# Shaping a minibinder for a Branchiibius phosphatase

A lone methionine, set in a loop among arginines, marks this site on a protein-tyrosine-phosphatase from Branchiibius. Facing it is a 68-residue helical minibinder. None of these binders has been made or assayed, so all structures and binding effects are predictions.

Target sequence: MSGILVVCTGNVCRSPYVERLLAAALPGVSVSSAGTMALVGDDIEPRVKAQLLERGVNAMGFASRQLQPALAEGADLVITASREHQRKVLRMAPRAMRRTFTLRELADALAADAPVHADGSGLAGVVARAVALRGRGPSRSDDECTVPDPYGRPGEVVAAMSAYVDETLPPIIRAIEVAGTAPSTGQQ

Starting binder: MKKMTADELVEWLYDYHEELVESGEASNETLFLYYLNADDLIREVMRRFPPEEEVEVDEEALKRKIRV

This is the structural model for those sequences.
């Protein structure tokens, strides 16, 4: 199991932020990130890094990396910062169709507390449930599915990114935590 | 023509796309076009029909729509 892969463009703002928040909330789950046009080798953008540190989240030891097909193909769940990123992932890794979601789409699917017939446990069960509920939530524009990009932008855009992530992560974290109470392959 | 629930149709559409990917016969660029068509159909089915609603399905017509 390769866990969760988070994808944005540069891999210095949005995807590291989401990666490190998920890793802190889900210590039994492997979480990593990559960029479609990564600033390879760069650290987390300083203002984003400061926000992680203020929240008590580990922001050390990060180096941005370029998204490769093998990363997307090997991930159990791919979370993207936009529908454009989602399309780029699926262009290089068509096999990932059932496990690739924008952050908003995934949050909407997992916020639904509707009974669904979806088999599986652990992260695989969460993904199966998200697939079953994909498209049954609110209708979202491409813009609504886009995490605000603060790179090279003023501080209010950093705040907008943080607020967007604060709104969307909780249902995802809770669904994975609940699924983690059952035995799964690779659980320590 | 076949009858299935909307949820079964969505699963059929995902399964057909996976079959196309796993056959190894198409390039990744062609598979991406198949994905766009399948995704459009899946979203339309889920938007139009409750999950338990039975629909009549022409599987060969759907295959043609995906492979366009």
């Amino acid at each position: 199991m390769s866990g969760i892969l988070v994808v944005c463009t540069g891999n210095v703002c949005r995807s590291p932020y989401v990666e490190r928040l998920l890793a802190a909330a889900l210590p039994g789950v492997s979480v990593s990130s990559a960029g479609t046009m990564a600033l390879v080798g760069d650290d987390i953008e300083p203002r984003v890094k400061a926000q992680l540190l203020e929240r008590g989240v580990n922001a050390m030891g990060f180096a941005s990396r370029q998204l490769q097909p093998a990363l997307a193909e090997g991930a159990d769940l791919v979370i993207t910062a936009s529908r454009e990123h989602q399309r780029k992932v699926l262009r290089m890794a068509p096999r990932a169709m059932r496990r690739t979601f924008t952050l908003r789409e995934l949050a909407d699917a997992l916020a639904a507390d509707a009974p669904v017939h979806a088999d599986g446990s652990g992260l695989a069960g969460v993904v199966a449930r998200a697939v079953a509920l994909r498209g049954r939530g609110p209708s979202r524009s491409d813009d609504e599915c886009t995490v605000p990009d603060p790179y090279g932008r003023p501080g209010e855009v950093v705040a907008a990114m943080s607020a967007y992530v604060d709104e969307t992560l909780p249902p995802i974290i809770r669904a994975i935590e609940v699924a983690g109470t059952a035995p799964s392959t690779g659980q320590q | 023509m076949k009858k299935m629930t909307a949820d079964e149709l969505v699963e059929w559409l995902y399964d057909y796309h996976e079959e196309l990917v796993e056959s190894g016969e198409a390039s990744n660029e062609t598979l991406f076009l198949y994905y766009l068509n399948a995704d459009d159909l899946i979203r339309e089915v889920m938007r139009r029909f409750p999950p338990e609603e039975e629909v009549e399905v022409d599987e060969e017509a759907l295959k043609r729509k995906i492979r366009v």

Each step makes one or more swaps in the baseline, the best design so far, and is compared with it.

## The proline loop and the far side of the site

Q: The binder's Asn28, in helix 2, rests against target Pro94. What does valine in place of Asn28 do?

A: Predicted affinity falls sharply, and the baseline stands. The variant cannot be placed reliably on the target. A small polar side chain may suit this spot better than a branched, nonpolar one.

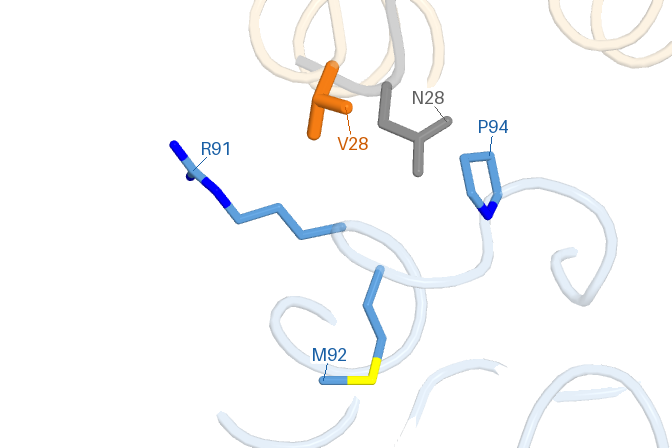
Valine in place of Asn28 near Arg91, Met92 and Pro94, with the old side chain gray, the new one orange and target residues blue. These views use one predicted model apiece and draw its polar contacts as dashes; the description keeps to bonds found in a majority of the models.

Q: In helix 1, Glu11 forms a salt bridge with target Arg98. How does glutamine in place of Glu11 fare?

A: Predicted affinity is higher, and Gln11 joins the baseline. It hydrogen-bonds to the backbone of target Val131 and Ala132 and packs against Ala132, while binder Val10 reaches target Gly135. Unlike a carboxylate, an amide can donate hydrogen bonds to backbone carbonyls, which may outweigh the salt bridges that binder positions 11 and 18 give up.

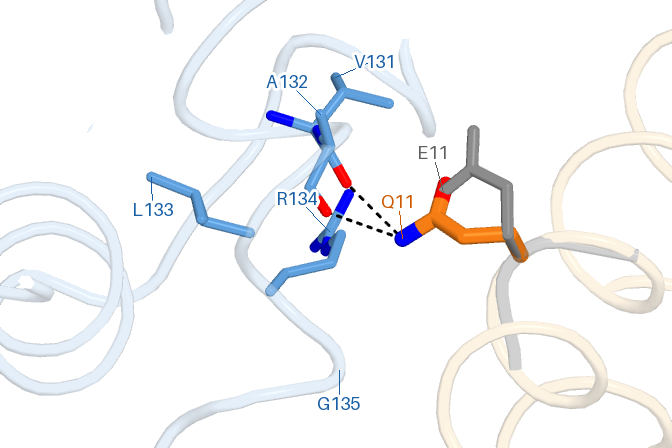
Glutamine in place of Glu11 beside target residues Val131 to Gly135, with the old binder laid onto the new pose.

Q: Leu31 of helix 2 lies against target Pro94. Does isoleucine in place of Leu31 matter?

A: Predicted affinity is essentially unchanged, so leucine stays. Isoleucine touches the same proline, suggesting that either aliphatic shape can cover its ring.

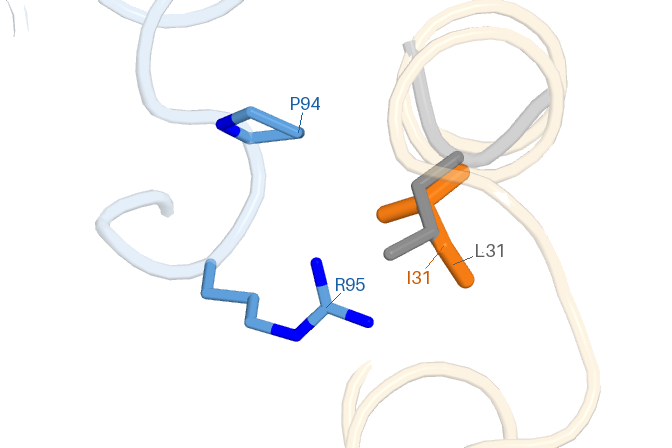
Isoleucine in place of Leu31, with target Pro94 and Arg95.

Q: What follows from alanine in place of Val10, the helix 1 residue touching target Gly135?

A: The variant scores below the baseline and is dropped. Alanine makes no lasting target contact, and binder Gln11 loses its hydrogen bond to target Val131. A methyl group is probably too short to support this edge.

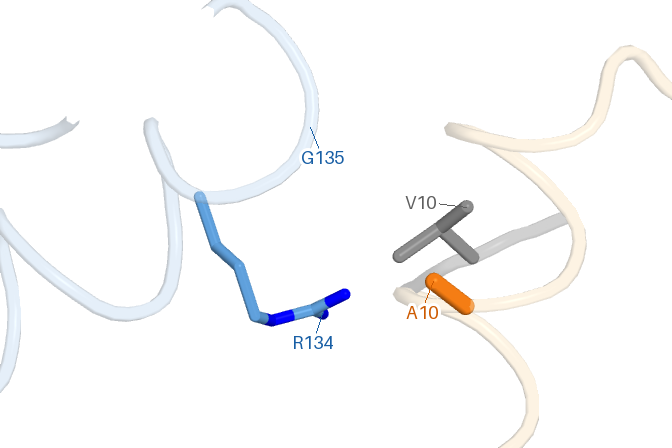
Alanine in place of Val10, with target Arg134 and Gly135.

## Along helix 2

Q: The binder's Glu29 has no persistent contact with the target. What about glycine in place of Glu29?

A: The swap is computed to be very unfavorable, and glutamate stays. Glycine makes no lasting contact either, so contacts do not explain the result. It may loosen the helix, or remove a charge attracted to the arginine-rich site from a distance.

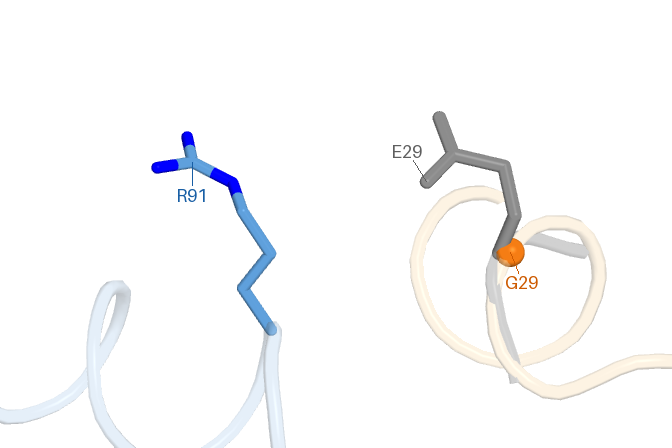
Glycine in place of Glu29, with target Arg91.

Q: Take glutamine in place of Glu29, which lacks a steady partner, with phenylalanine in place of Leu31, which covers target Pro94. What happens?

A: Predicted affinity is far lower, and the pair is discarded. No dependable binding position emerges. The lost charge or a ring crowding the proline could be responsible, but the two cannot be separated here.

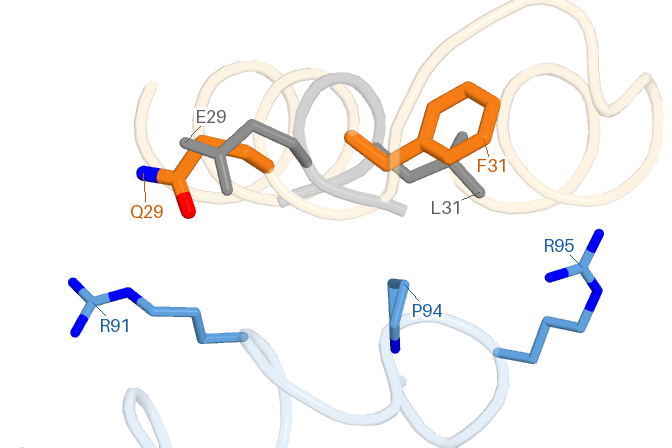
Phenylalanine in place of Leu31 and glutamine in place of Glu29, with target Arg91, Pro94 and Arg95.

Q: How does tryptophan in place of Glu29 fare alongside lysine in place of Ile42? That glutamate stays clear of the target, and the isoleucine only grazes target Met97.

A: This design is far inferior by the score, leaving the baseline intact. Its placement is also uncertain. Lysine may disturb the binder's own packing, though every variant lacking Glu29 also shares the loss of a negative charge.

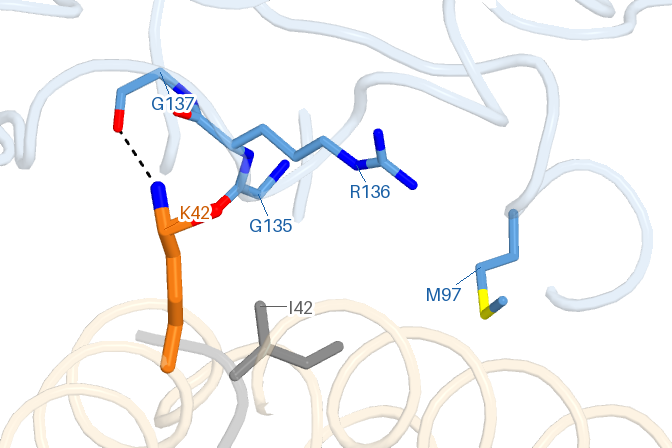
Lysine in place of Ile42, with target Met97, Gly135, Arg136 and Gly137.

## The methionine and the glycine-rich loop

Q: His17, in helix 1, packs against target Met97. What comes of tyrosine in place of His17?

A: Predicted affinity falls, so histidine is kept. Tyrosine retains Met97, packs on target Pro94 and hydrogen-bonds to its backbone. However, binder Asp7, Val10 and Gln11 lose contacts with target Arg136, Gly135 and Val131, respectively. In this baseline, the larger ring may shift the helix at their expense.

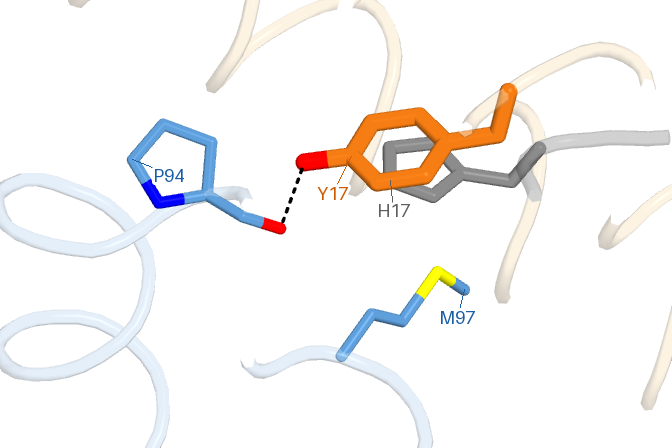
Tyrosine in place of His17, with target Pro94 and Met97.

Q: Asp7 in helix 1 packs and forms a salt bridge with target Arg136, while Met46 in helix 2 touches target Gly135. What results from phenylalanine in place of Asp7 plus arginine in place of Met46?

A: The pair is computed to be favorable, and both enter the baseline. Phe7 lies against target Leu133, Gly135 and Arg136. Arg46 packs on target Gly135 and Ser139 and hydrogen-bonds to the backbone of Gly137 and Pro138. Glycines leave backbone exposed, which plausibly suits both a flat ring and a long hydrogen-bond donor, but neither swap can be credited alone.

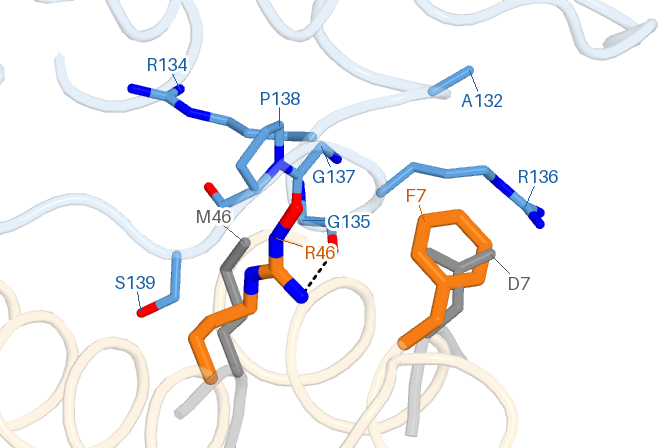
Arginine in place of Met46 and phenylalanine in place of Asp7, with target Ala132 and Arg134 to Ser139.

Q: Tyr14 in helix 1 packs on target Met97 and Arg134, hydrogen-bonding to the latter, and Arg46 holds the Gly135 to Ser139 loop. What about arginine in place of Tyr14 with asparagine in place of Arg46?

A: The variant scores far below the baseline and is set aside. Arg14 leaves Met97 and brings positive charge against target Arg134, while Asn46 has no steady partner. Repulsion and lost reach may both contribute.

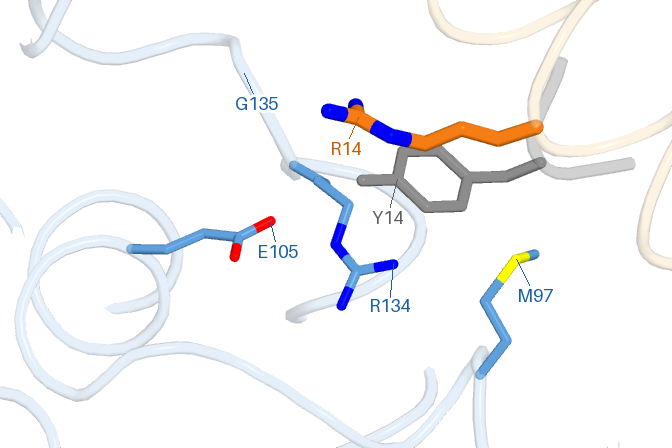
Arginine in place of Tyr14, with target Met97, Glu105, Arg134 and Gly135.

Q: Arg46 both packs on that target loop and bonds to its backbone. What does isoleucine in place of Arg46 do?

A: Predicted affinity is lower, and arginine remains. Isoleucine still touches target Gly135 and Ser139 but cannot make the side-chain hydrogen bonds to Gly137 and Pro138, suggesting that those bonds matter.

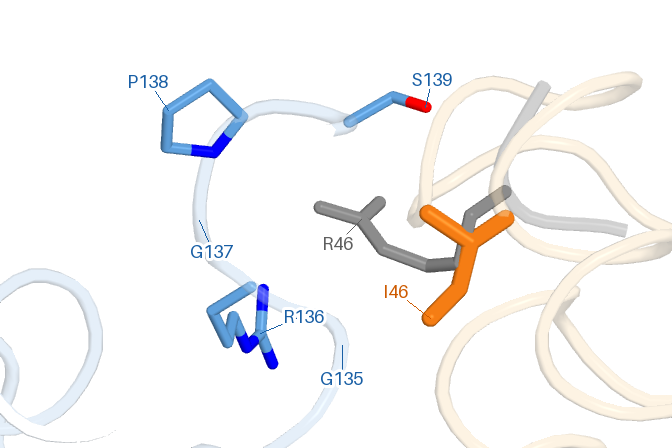
Isoleucine in place of Arg46, with target Gly135 to Ser139.

Q: In the current baseline, His17 touches target Arg95 and Met97 and hydrogen-bonds to the Pro94 backbone. How does tyrosine in place of His17 fare here?

A: Predicted affinity rises, and Tyr17 is carried forward. It keeps the Pro94 bond and Met97 packing, and binder Glu18 now touches Met97 too. The same swap was unfavorable before Phe7 and Arg46 arrived. They may steady the binder enough to accommodate the larger ring, and this time Gln11 keeps its backbone bonds.

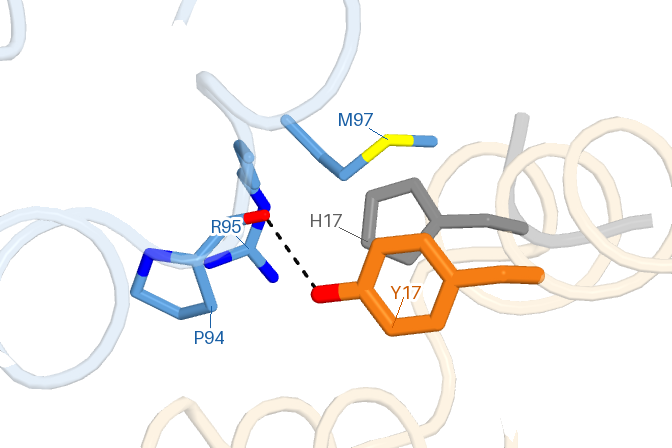
Tyrosine in place of His17, with target Pro94, Arg95 and Met97.

## Side chains across the central face

Q: In helix 2, Leu31 covers target Pro94 and Arg95, and Phe32 spans target Arg87, Leu90 and Arg91. What follows from threonine in place of Leu31 with isoleucine in place of Phe32?

A: Predicted affinity falls steeply, and neither is kept. Thr31 retains only Pro94, and Ile32 only Arg91. The smaller side chains probably leave this patch poorly covered, though their separate effects are unknown.

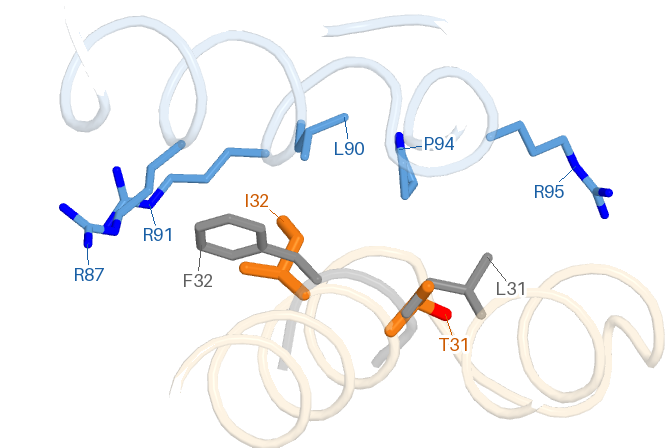
Isoleucine in place of Phe32 and threonine in place of Leu31, with target Arg87, Leu90, Arg91, Pro94 and Arg95.

Q: The binder's Tyr14 sits against target Met97 and Arg134. What is the effect of lysine in place of Tyr14?

A: The swap is computed to be strongly unfavorable, so tyrosine stays. The model finds no trustworthy arrangement for the complex. Like arginine earlier, lysine trades a ring for a positive charge near target Arg134, a likely mismatch.

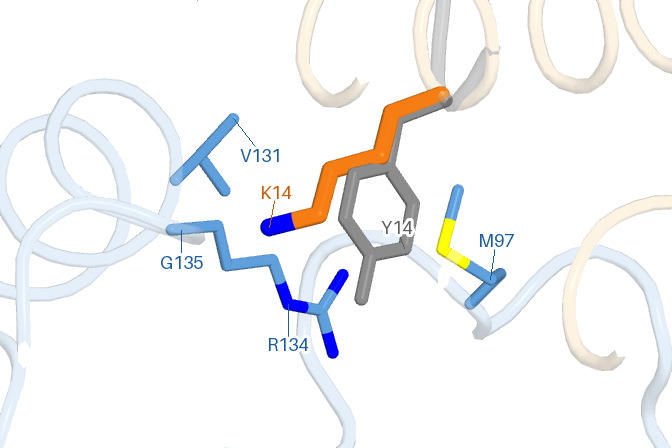
Lysine in place of Tyr14, laid onto the earlier design's pose, with target Met97, Val131, Arg134 and Gly135.

Q: Tyr17 bonds to the backbone of target Pro94 and packs on Met97. How does glutamine in place of Tyr17 compare?

A: It is inferior by the score and is not adopted. Glutamine keeps Met97 but loses the Pro94 bond, and binder Gln11 loses its backbone bonds. Binder Glu18 gains salt bridges with target Arg98 and Arg134, apparently too little compensation.

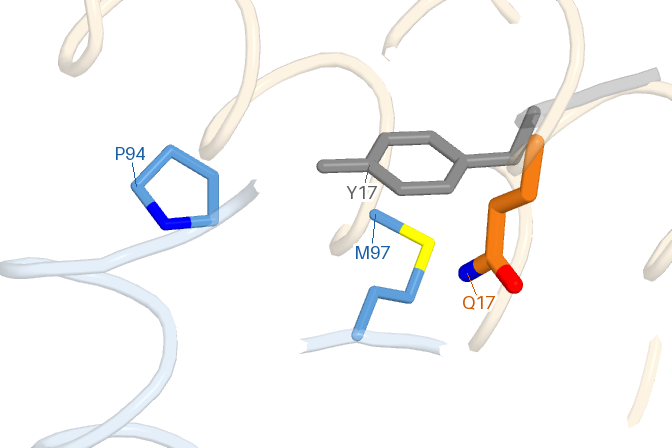
Glutamine in place of Tyr17, with target Pro94 and Met97.

Q: Phe32 lies across Arg87, Leu90 and Arg91 on a target helix. What does tryptophan in place of Phe32 bring?

A: Predicted affinity is much lower, and phenylalanine is retained. Tryptophan touches the same residues, so its own contacts do not explain the drop. Its bulk may displace neighbors, since binder Leu36 loses target Arg87 and binder Glu18 loses target Met97.

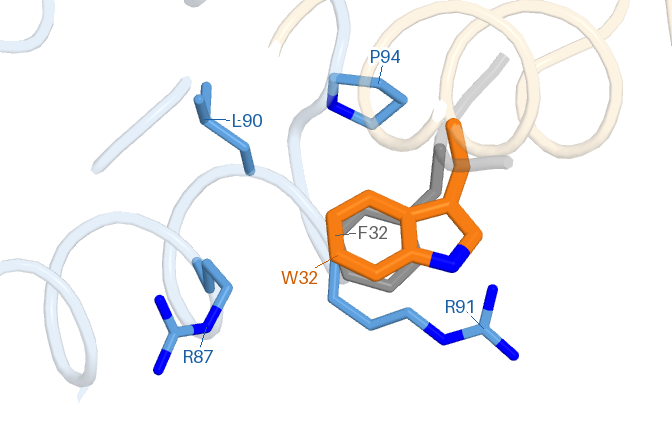
Tryptophan in place of Phe32, with target Arg87, Leu90, Arg91 and Pro94.

## What this target wants

The best design carries Phe7, Gln11, Tyr17 and Arg46. It scores far above the start, and its interface is modelled with confidence.

Final binder: MKKMTAFELVQWLYDYYEELVESGEASNETLFLYYLNADDLIREVRRRFPPEEEVEVDEEALKRKIRV

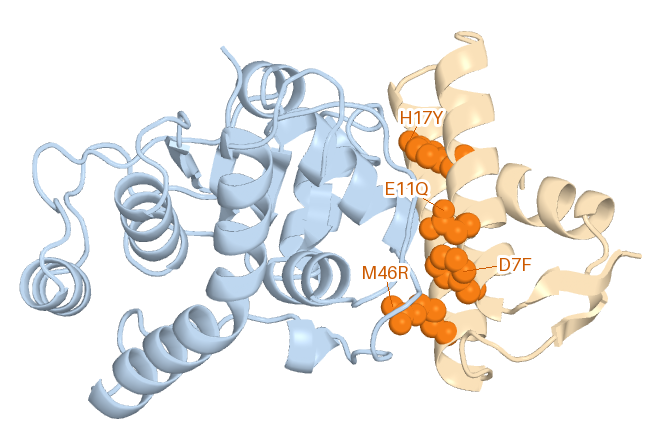
The final complex, with the target pale blue, the binder pale orange and side chains that differ from the start as orange spheres.

The predictions favor rings against the target's methionine and arginines: binder Tyr14 between Met97 and Arg134, Phe32 across Arg87, Leu90 and Arg91, and Tyr17 on Met97, the last only with Phe7 and Arg46 present. Phe7 covers target Arg134 to Arg136, though it was never tried alone.

They also favor hydrogen-bond donors that reach exposed target backbone, namely binder Gln11 at Val131 and Arg134, and binder Arg46 at Gly137 and Pro138. Near target Pro94, the binder does best with Asn28, Glu29 and leucine or isoleucine at position 31.

By these predictions, avoid positive charge at binder position 14, alanine at 10, valine at 28, glycine at 29 and tryptophan at 32, and avoid shrinking 31 and 32 together. Despite the many arginines here, packing and backbone hydrogen bonds appear to count for more than extra salt bridges.